Designing a nanobody against Mesomycoplasma thioredoxin

The target is thioredoxin from Mesomycoplasma, a member of a family of small redox proteins.

Target sequence: MPTFNLSTTEEILSKIKSSKAAILVFHQPGCGMCVMFDTTIEETSAQYPELDIIRFNIRENIQYAREEGITGTPTTFFYKDGKLVAKEIGYFKIEKMSAILKEKSIF

Starting nanobody (VHH) sequence: EVQLVESGGGLVQTGDSLRLSCAASGSNFSSSNAAWFRQAPGKQRELVARVDDDGDTGYADFAKVRFTISRDTAKQTVYLQMSSLRPEDTAVYYCAVFEDLREYWGQGTQVTVSS

A model of the two together, with the target as the first chain:
Amino acid sequence: MPTFNLSTTEEILSKIKSSKAAILVFHQPGCGMCVMFDTTIEETSAQYPELDIIRFNIRENIQYAREEGITGTPTTFFYKDGKLVAKEIGYFKIEKMSAILKEKSIF
Amino acid sequence: EVQLVESGGGLVQTGDSLRLSCAASGSNFSSSNAAWFRQAPGKQRELVARVDDDGDTGYADFAKVRFTISRDTAKQTVYLQMSSLRPEDTAVYYCAVFEDLREYWGQGTQVTVSS
Repeated sequence: MPTFNLSTTEEILSKIKSSKAAILVFHQPGCGMCVMFDTTIEETSAQYPELDIIRFNIRENIQYAREEGITGTPTTFFYKDGKLVAKEIGYFKIEKMSAILKEKSIF
Repeated sequence: EVQLVESGGGLVQTGDSLRLSCAASGSNFSSSNAAWFRQAPGKQRELVARVDDDGDTGYADFAKVRFTISRDTAKQTVYLQMSSLRPEDTAVYYCAVFEDLREYWGQGTQVTVSS
């Protein structure tokens, strides 16, 4: 499973730095939209096996979520070669996931 | 403000069918994503099925064969047709509508499946 559940700032930053392509998904317990978005994440993992998918529960490190300006969940940050290239707030489907990955030349 | 009212729950026997309805008021329902969730006692709320504003649907594994989600945009209503019900389907079923970052939830309707 190419999905990583990380909670410390150091783990998250280290994984981003070591990944050619990654997304960071901010989520939290009790978030119904996050539960719906898990379906998109599963489809993404299947379609893009080389994409590193980092799931971060904001309640495990509220400071990091605040520093990154997170105002709602789910929120997805897109990284290419360790650099942030896109942010998307809320639920979206695999078609939009694929479009962003292509538009930002991540794949 | 969006208000959601679920109906159609009740006590049924294993193997029965049941149709849940979720009536929405107060927003442009046709441009929203909708879903059914369920929560059994002591468990986390889980997705049953979704129907997006373009009509695309998705189902949890346990629901793929036995349940069908649909919507009637003119009536602002979402349906969950449940067939071949099992005791494991016993839960409170919640309708949800998602608009941007806002989540709207109904109060839930109880479904109890006896053996």

The site on the target centres on a helical stretch that includes Gly32, Met33 and Met36, with nearby loops and strands contributing residues such as Ile89, Tyr91 and Lys93. Numbering is sequential along each chain, not by an antibody scheme.

All structures and outcomes here are computed, not measured. Each variant is built on, and compared with, the best design so far, called the reference. Residues belong to the binder unless marked as the target's.

Problem. Phe98, in CDR3, packs against target Gly32, Met33 and Met36. Does F98W leave predicted binding intact?

Solution. No, it impairs predicted binding severely. The variant cannot be placed on the target with confidence, so there are no contacts to interpret. Tryptophan may be too bulky to sit comfortably against this helix.

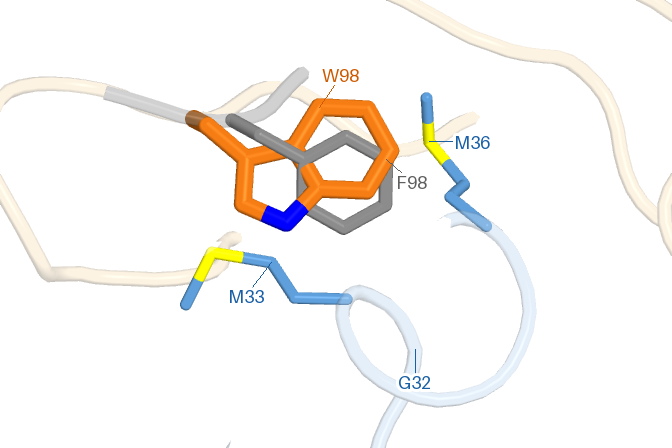
F98W beside target Gly32, Met33 and Met36, with the old side chain in gray, the new one in orange and the target's residues in blue. Dashes in these pictures mark polar contacts in a single prediction; the text goes by what most predictions agree on, which may be fewer bonds.

Problem. Arg50, in CDR2, hydrogen-bonds to target Tyr91, while Asp100, in CDR3, grazes target Met33. Sort R50W/D100G into one of three predicted bins: stronger binder, weaker binder or no change.

Solution. Stronger binder, as predicted, and both edits enter the reference. Trp50 gives up the hydrogen bond and lies against target Met36 and Thr39, and Asn33 also gains contact with that methionine. Gly100 only brushes target Met33 and Gly90. Covering a hydrophobic side chain with an aromatic ring plausibly helps, but this variant cannot separate the edits.

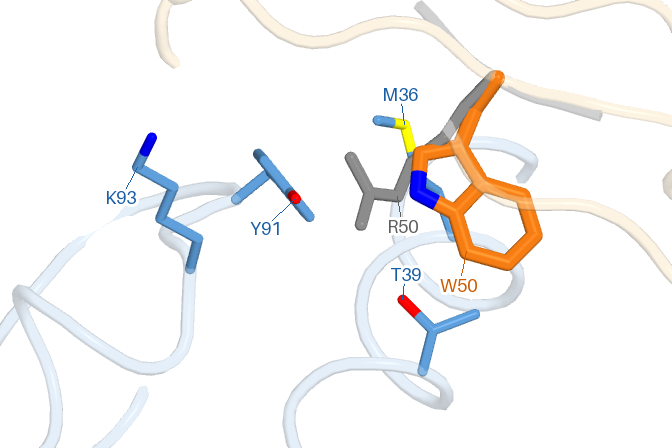
R50W with target Met36, Thr39, Tyr91 and Lys93.

Problem. Asn33, in CDR1, rests on target Met36 and Tyr91, and Gly100 lies at the fringe of target Met33 and Gly90. Is N33I/G100Q likely to strengthen binding in the prediction?

Solution. No, it is predicted to weaken it. Both new residues keep their predecessors' contacts, but Trp50 loses target Thr39 and Glu103 stops packing against target Met33. A branched isoleucine or the loss of a flexible glycine could shift the neighbours, and either edit may be responsible.

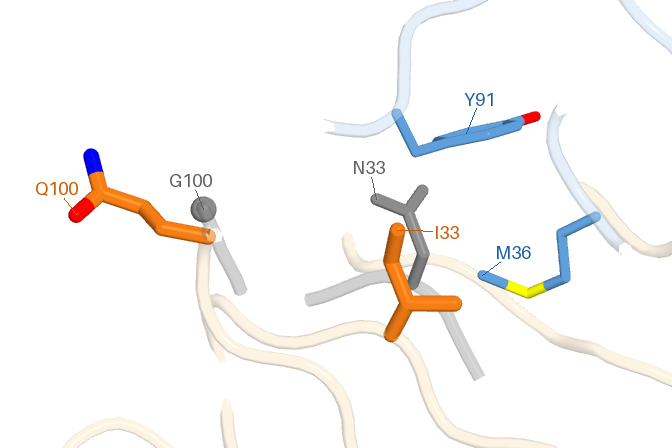
N33I/G100Q with target Met36 and Tyr91.

Problem. Phe98 covers target Gly32, Met33 and Met36. Glu103, also in CDR3, packs against target Gly32 and Met33 and hydrogen-bonds to their backbone. In your opinion, does F98Y/E103D push predicted affinity up or down?

Solution. Down, by a large predicted margin. Tyr98 keeps the same partners, but Asp103 makes no lasting contact, and framework Trp105 comes away from target Gly32. Aspartate, one carbon shorter, may struggle to reach the backbone. Tyrosine's added hydroxyl could also carry a cost.

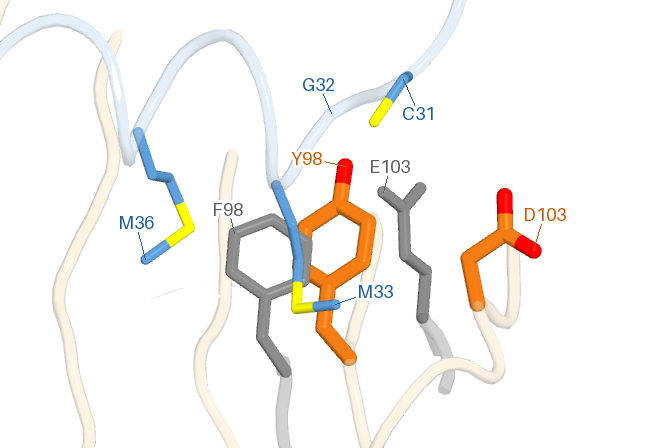
F98Y/E103D with target Cys31, Gly32, Met33 and Met36.

Problem. Asp54, in CDR2, forms a salt bridge with target Lys93, and Glu103 holds the backbone of target Gly32 and Met33. Does D54E/E103D leave predicted binding intact?

Solution. No, it impairs predicted binding. Glu54 preserves the salt bridge. Asp103 hydrogen-bonds to target Gly32 but loses target Met33 and the packing that glutamate supplied. This points toward the shortened side chain, though neither edit is isolated.

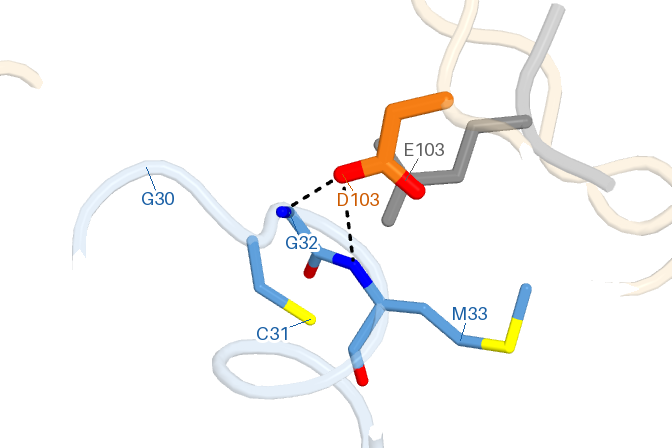
E103D with target Gly30, Cys31, Gly32 and Met33.

Problem. Phe98 and Glu103 both meet target Gly32 and Met33, and Phe98 also reaches target Met36. Which predicted bin takes F98L/E103Q: stronger binder, weaker binder or no change?

Solution. Weaker binder, by prediction. Leu98 retains the same partners, while Gln103 hydrogen-bonds to the backbone of target Gly30 and Gly32 and no longer holds target Met33. Asp52 gains a hydrogen bond to target Tyr91, but framework Phe37 and Trp105 both lose target Gly32. Backbone NH groups near the start of a helix generally welcome a negative charge, which glutamine lacks. Losing the flat ring at position 98 may matter too.

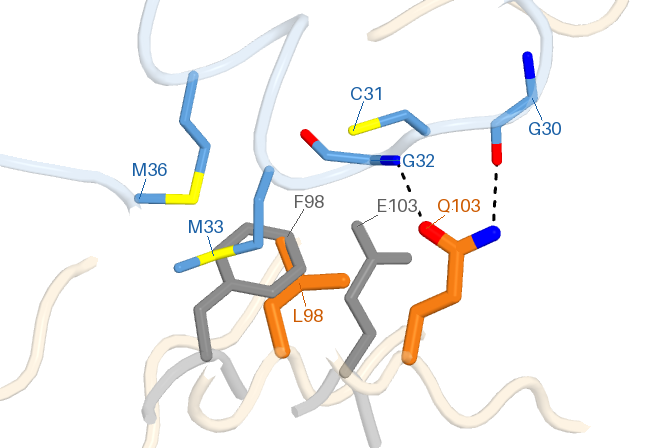
F98L/E103Q with target Gly30, Cys31, Gly32, Met33 and Met36.

Problem. In the reference carrying Trp50 and Gly100, Phe98 still sits against target Gly32, Met33 and Met36. Is F98W likely to strengthen predicted binding here?

Solution. No, it is predicted to weaken it greatly. Again no reliable arrangement of the complex emerges. The edits at positions 50 and 100 apparently do not make the larger ring easier to accommodate.

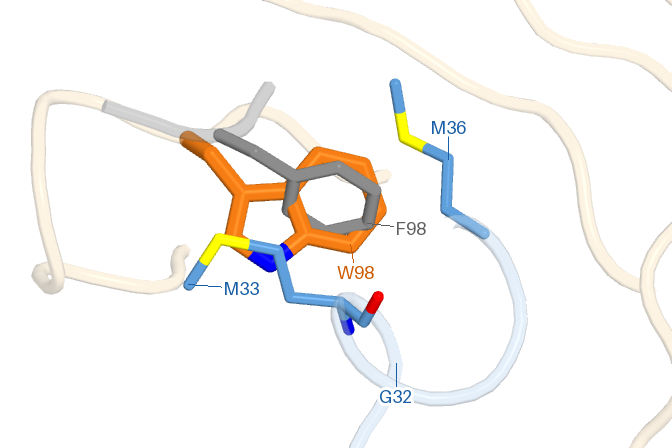
F98W with target Gly32, Met33 and Met36.

Problem. Ala35, in CDR1, has no consistent contact with the target. Would you expect A35P to push predicted affinity up or down?

Solution. Up, in the prediction, and Pro35 joins the reference. Its ring reaches target Met36, which Asn33, Trp50 and Phe98 already touch. The extra nonpolar surface probably fills a gap around the methionine, and proline may also steady the local backbone.

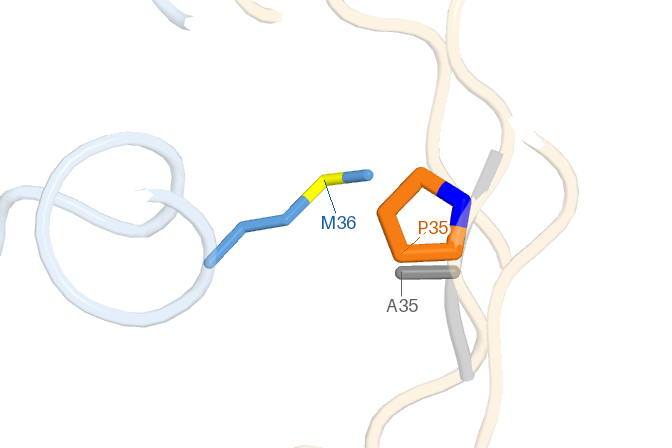
A35P with target Met36.

Problem. Asn33 lies against target Met36 and Tyr91. Does N33P leave predicted binding intact?

Solution. No, it impairs predicted binding. Pro33 touches the same residues, and framework Leu47 even gains contact with target Met36, so the contacts do not explain the decline. Asparagine's polar amide or its greater backbone freedom may help shape CDR1.

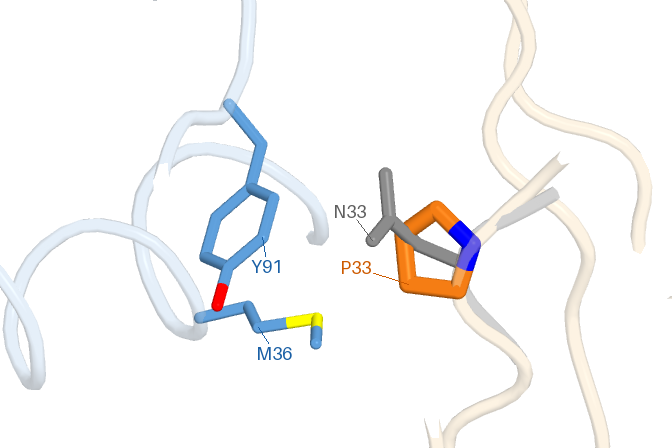
N33P with target Met36 and Tyr91.

Problem. With Pro35 now in the reference, Phe98 continues to pack against target Gly32, Met33 and Met36. Sort F98W by predicted effect: stronger binder, weaker binder or no change.

Solution. Weaker binder, though the predicted loss is smaller than before. This time the complex is resolved well enough to show Trp98 on the same target residues. The contacts give no reason for the loss, but a poorer fit of the larger ring would agree with its results in every background.

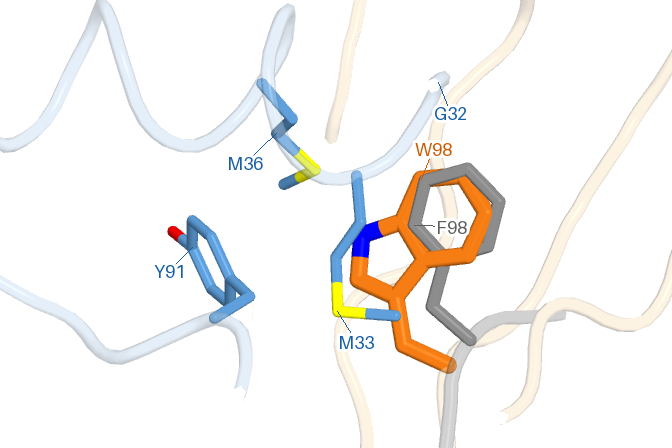
F98W with target Gly32, Met33, Met36 and Tyr91.

Problem. Arg102, in CDR3, only skims target Met33. Is R102L likely to strengthen predicted binding?

Solution. No, it is probably neutral in the prediction, and the reference keeps Arg102. Leu102 is just as peripheral, although Leu47 picks up target Met36. With so little contact here, neither a positive charge nor a hydrophobic side chain seems to offer an advantage.

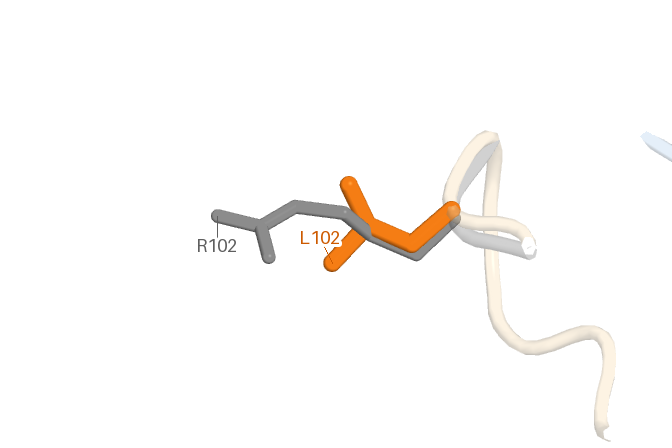
R102L, with no target residue near enough to be drawn.

Problem. Glu103 lies against target Gly32 and Met33 and accepts hydrogen bonds from their backbone. What is your view: does E103V move predicted affinity up or down?

Solution. Down, and the predicted fall is steep, with no trustworthy binding position found. Valine is short and cannot hydrogen-bond through its side chain. This lone edit supports the inference from the paired ones that glutamate's reach and carboxylate anchor the binder.

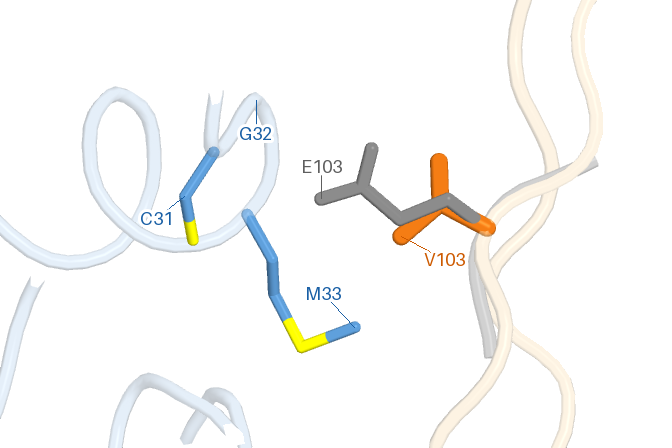
E103V laid onto the earlier design's pose, with target Cys31, Gly32 and Met33.

Problem. Asp52, in CDR2, forms a salt bridge with target Lys93. Does D52V leave predicted binding intact?

Solution. Yes, and it improves predicted binding, so the reference takes on Val52. The valine packs against target Tyr91 and Lys93, whose ring and long carbon chain offer nonpolar surface. Asp54 and Asp56 still pair with the lysine's charge, so Asp52 was probably dispensable, and removing it may ease repulsion among the acids.

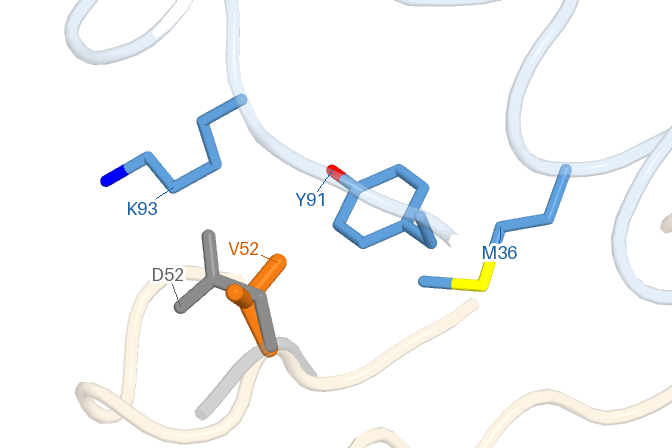
D52V with target Met36, Tyr91 and Lys93.

Problem. Trp50 spans target Met36 and Thr39. Place W50R, which restores the starting residue, in a predicted bin: stronger binder, weaker binder or no change.

Solution. Weaker binder, as modelled. Arg50 recovers the hydrogen bond to target Tyr91 and touches target Met36, but does not extend to target Thr39. This isolates position 50 and shows that tryptophan is favored in this background, probably because broad packing on the helix is worth more than the polar contact.

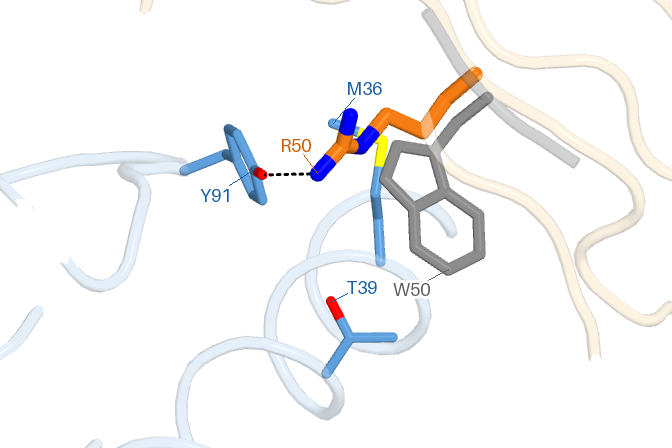
W50R with target Met36, Thr39 and Tyr91.

Problem. The indole ring of Trp50 rests on target Met36 and Thr39. Is W50H likely to strengthen predicted binding?

Solution. No, it is expected to weaken it. His50 keeps target Met36 but, like arginine, misses target Thr39. Aromatic character alone appears insufficient, since histidine is smaller and more polar and covers less of the helix.

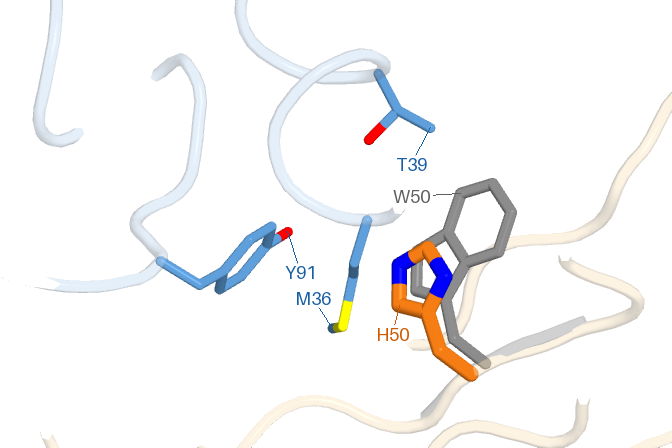
W50H with target Met36, Thr39 and Tyr91.

Problem. Arg102 lightly touches target Met33, while Glu103 grips the backbone of target Gly32 and Met33. Do you think R102M/E103D pushes predicted affinity up or down?

Solution. Down, sharply, in the prediction, and the complex is too uncertain to yield contacts. Since position 102 tolerates leucine and every variant with Asp103 scores below its reference, the aspartate is the likelier cause. Methionine cannot be cleared, however.

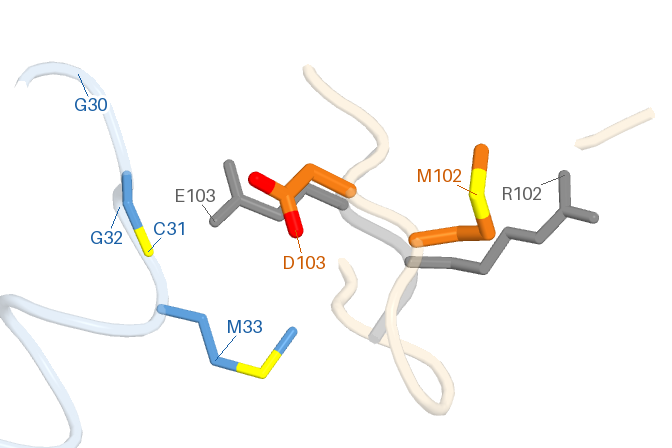
R102M/E103D laid onto the earlier design's pose, with target Gly30, Cys31, Gly32 and Met33.

Problem. Arg102 sits between Leu101 and Glu103 and makes only glancing contact with target Met33. Does R102P leave predicted binding intact?

Solution. No, it impairs predicted binding badly. Pro102 has no stable contact with the target, and Leu101 loses its packing against target Thr73. Because leucine is tolerated here, the likely problem is proline's constrained backbone, which could distort CDR3 and misplace its neighbours.

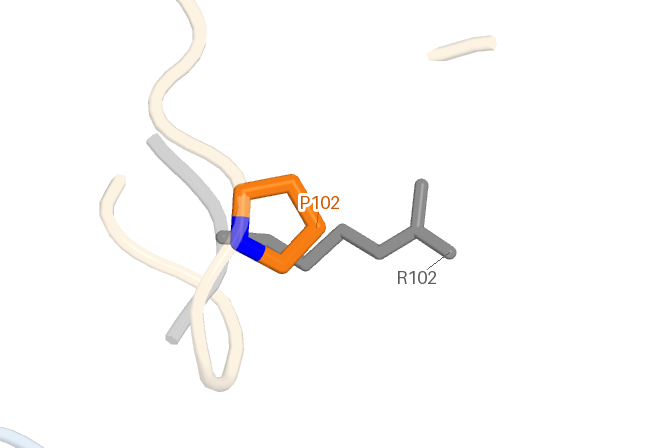
R102P, with no target residue close enough to appear.

The best design overall is the reference carrying A35P/R50W/D52V/D100G. It is predicted to bind far better than the starting nanobody, and its modelled interface is confident.

Final sequence: EVQLVESGGGLVQTGDSLRLSCAASGSNFSSSNAPWFRQAPGKQRELVAWVVDDGDTGYADFAKVRFTISRDTAKQTVYLQMSSLRPEDTAVYYCAVFEGLREYWGQGTQVTVSS

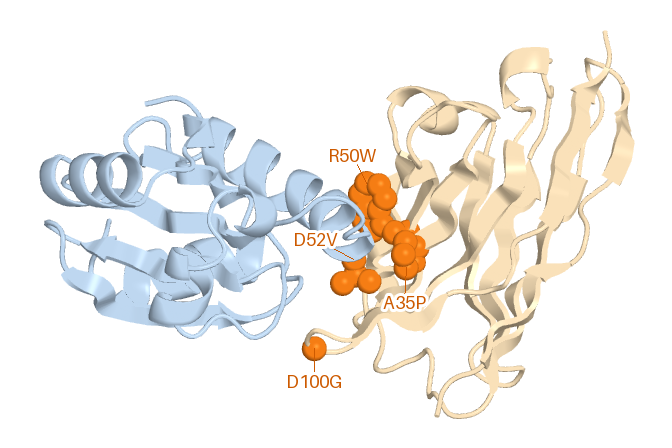
The whole final complex, with the target in pale blue, the binder in pale orange and the side chains that differ from the start as orange spheres.

Against this target, the predictions favor an acidic anchor at the start of the helix and close nonpolar packing along it. The anchor is Glu103, long enough to hydrogen-bond to the backbone of target Gly32 and Met33. Phe98 is the preferred ring beside it, with framework Phe37 and Trp105 also covering target Gly32. Target Met36 is best surrounded by Asn33, Pro35, Leu47, Phe98 and the broad ring of Trp50, which continues to target Thr39.

Beyond the helix, the predictions favor a small hydrophobic residue, Val52, against target Tyr91 and Lys93, with Asp54 and Asp56 meeting the lysine's charge. Leu101 covers target Gly72, Thr73 and Ile89. Gly100 is carried forward, but its own contribution is never isolated.

The predictions argue against tryptophan at position 98, arginine or histidine at 50, and shortening or neutralizing Glu103, although only valine is tested there alone. They favor proline at 35, where it adds packing, but disfavor it at 33 and especially at 102, where even a residue with little contact appears to matter for the shape of the loop.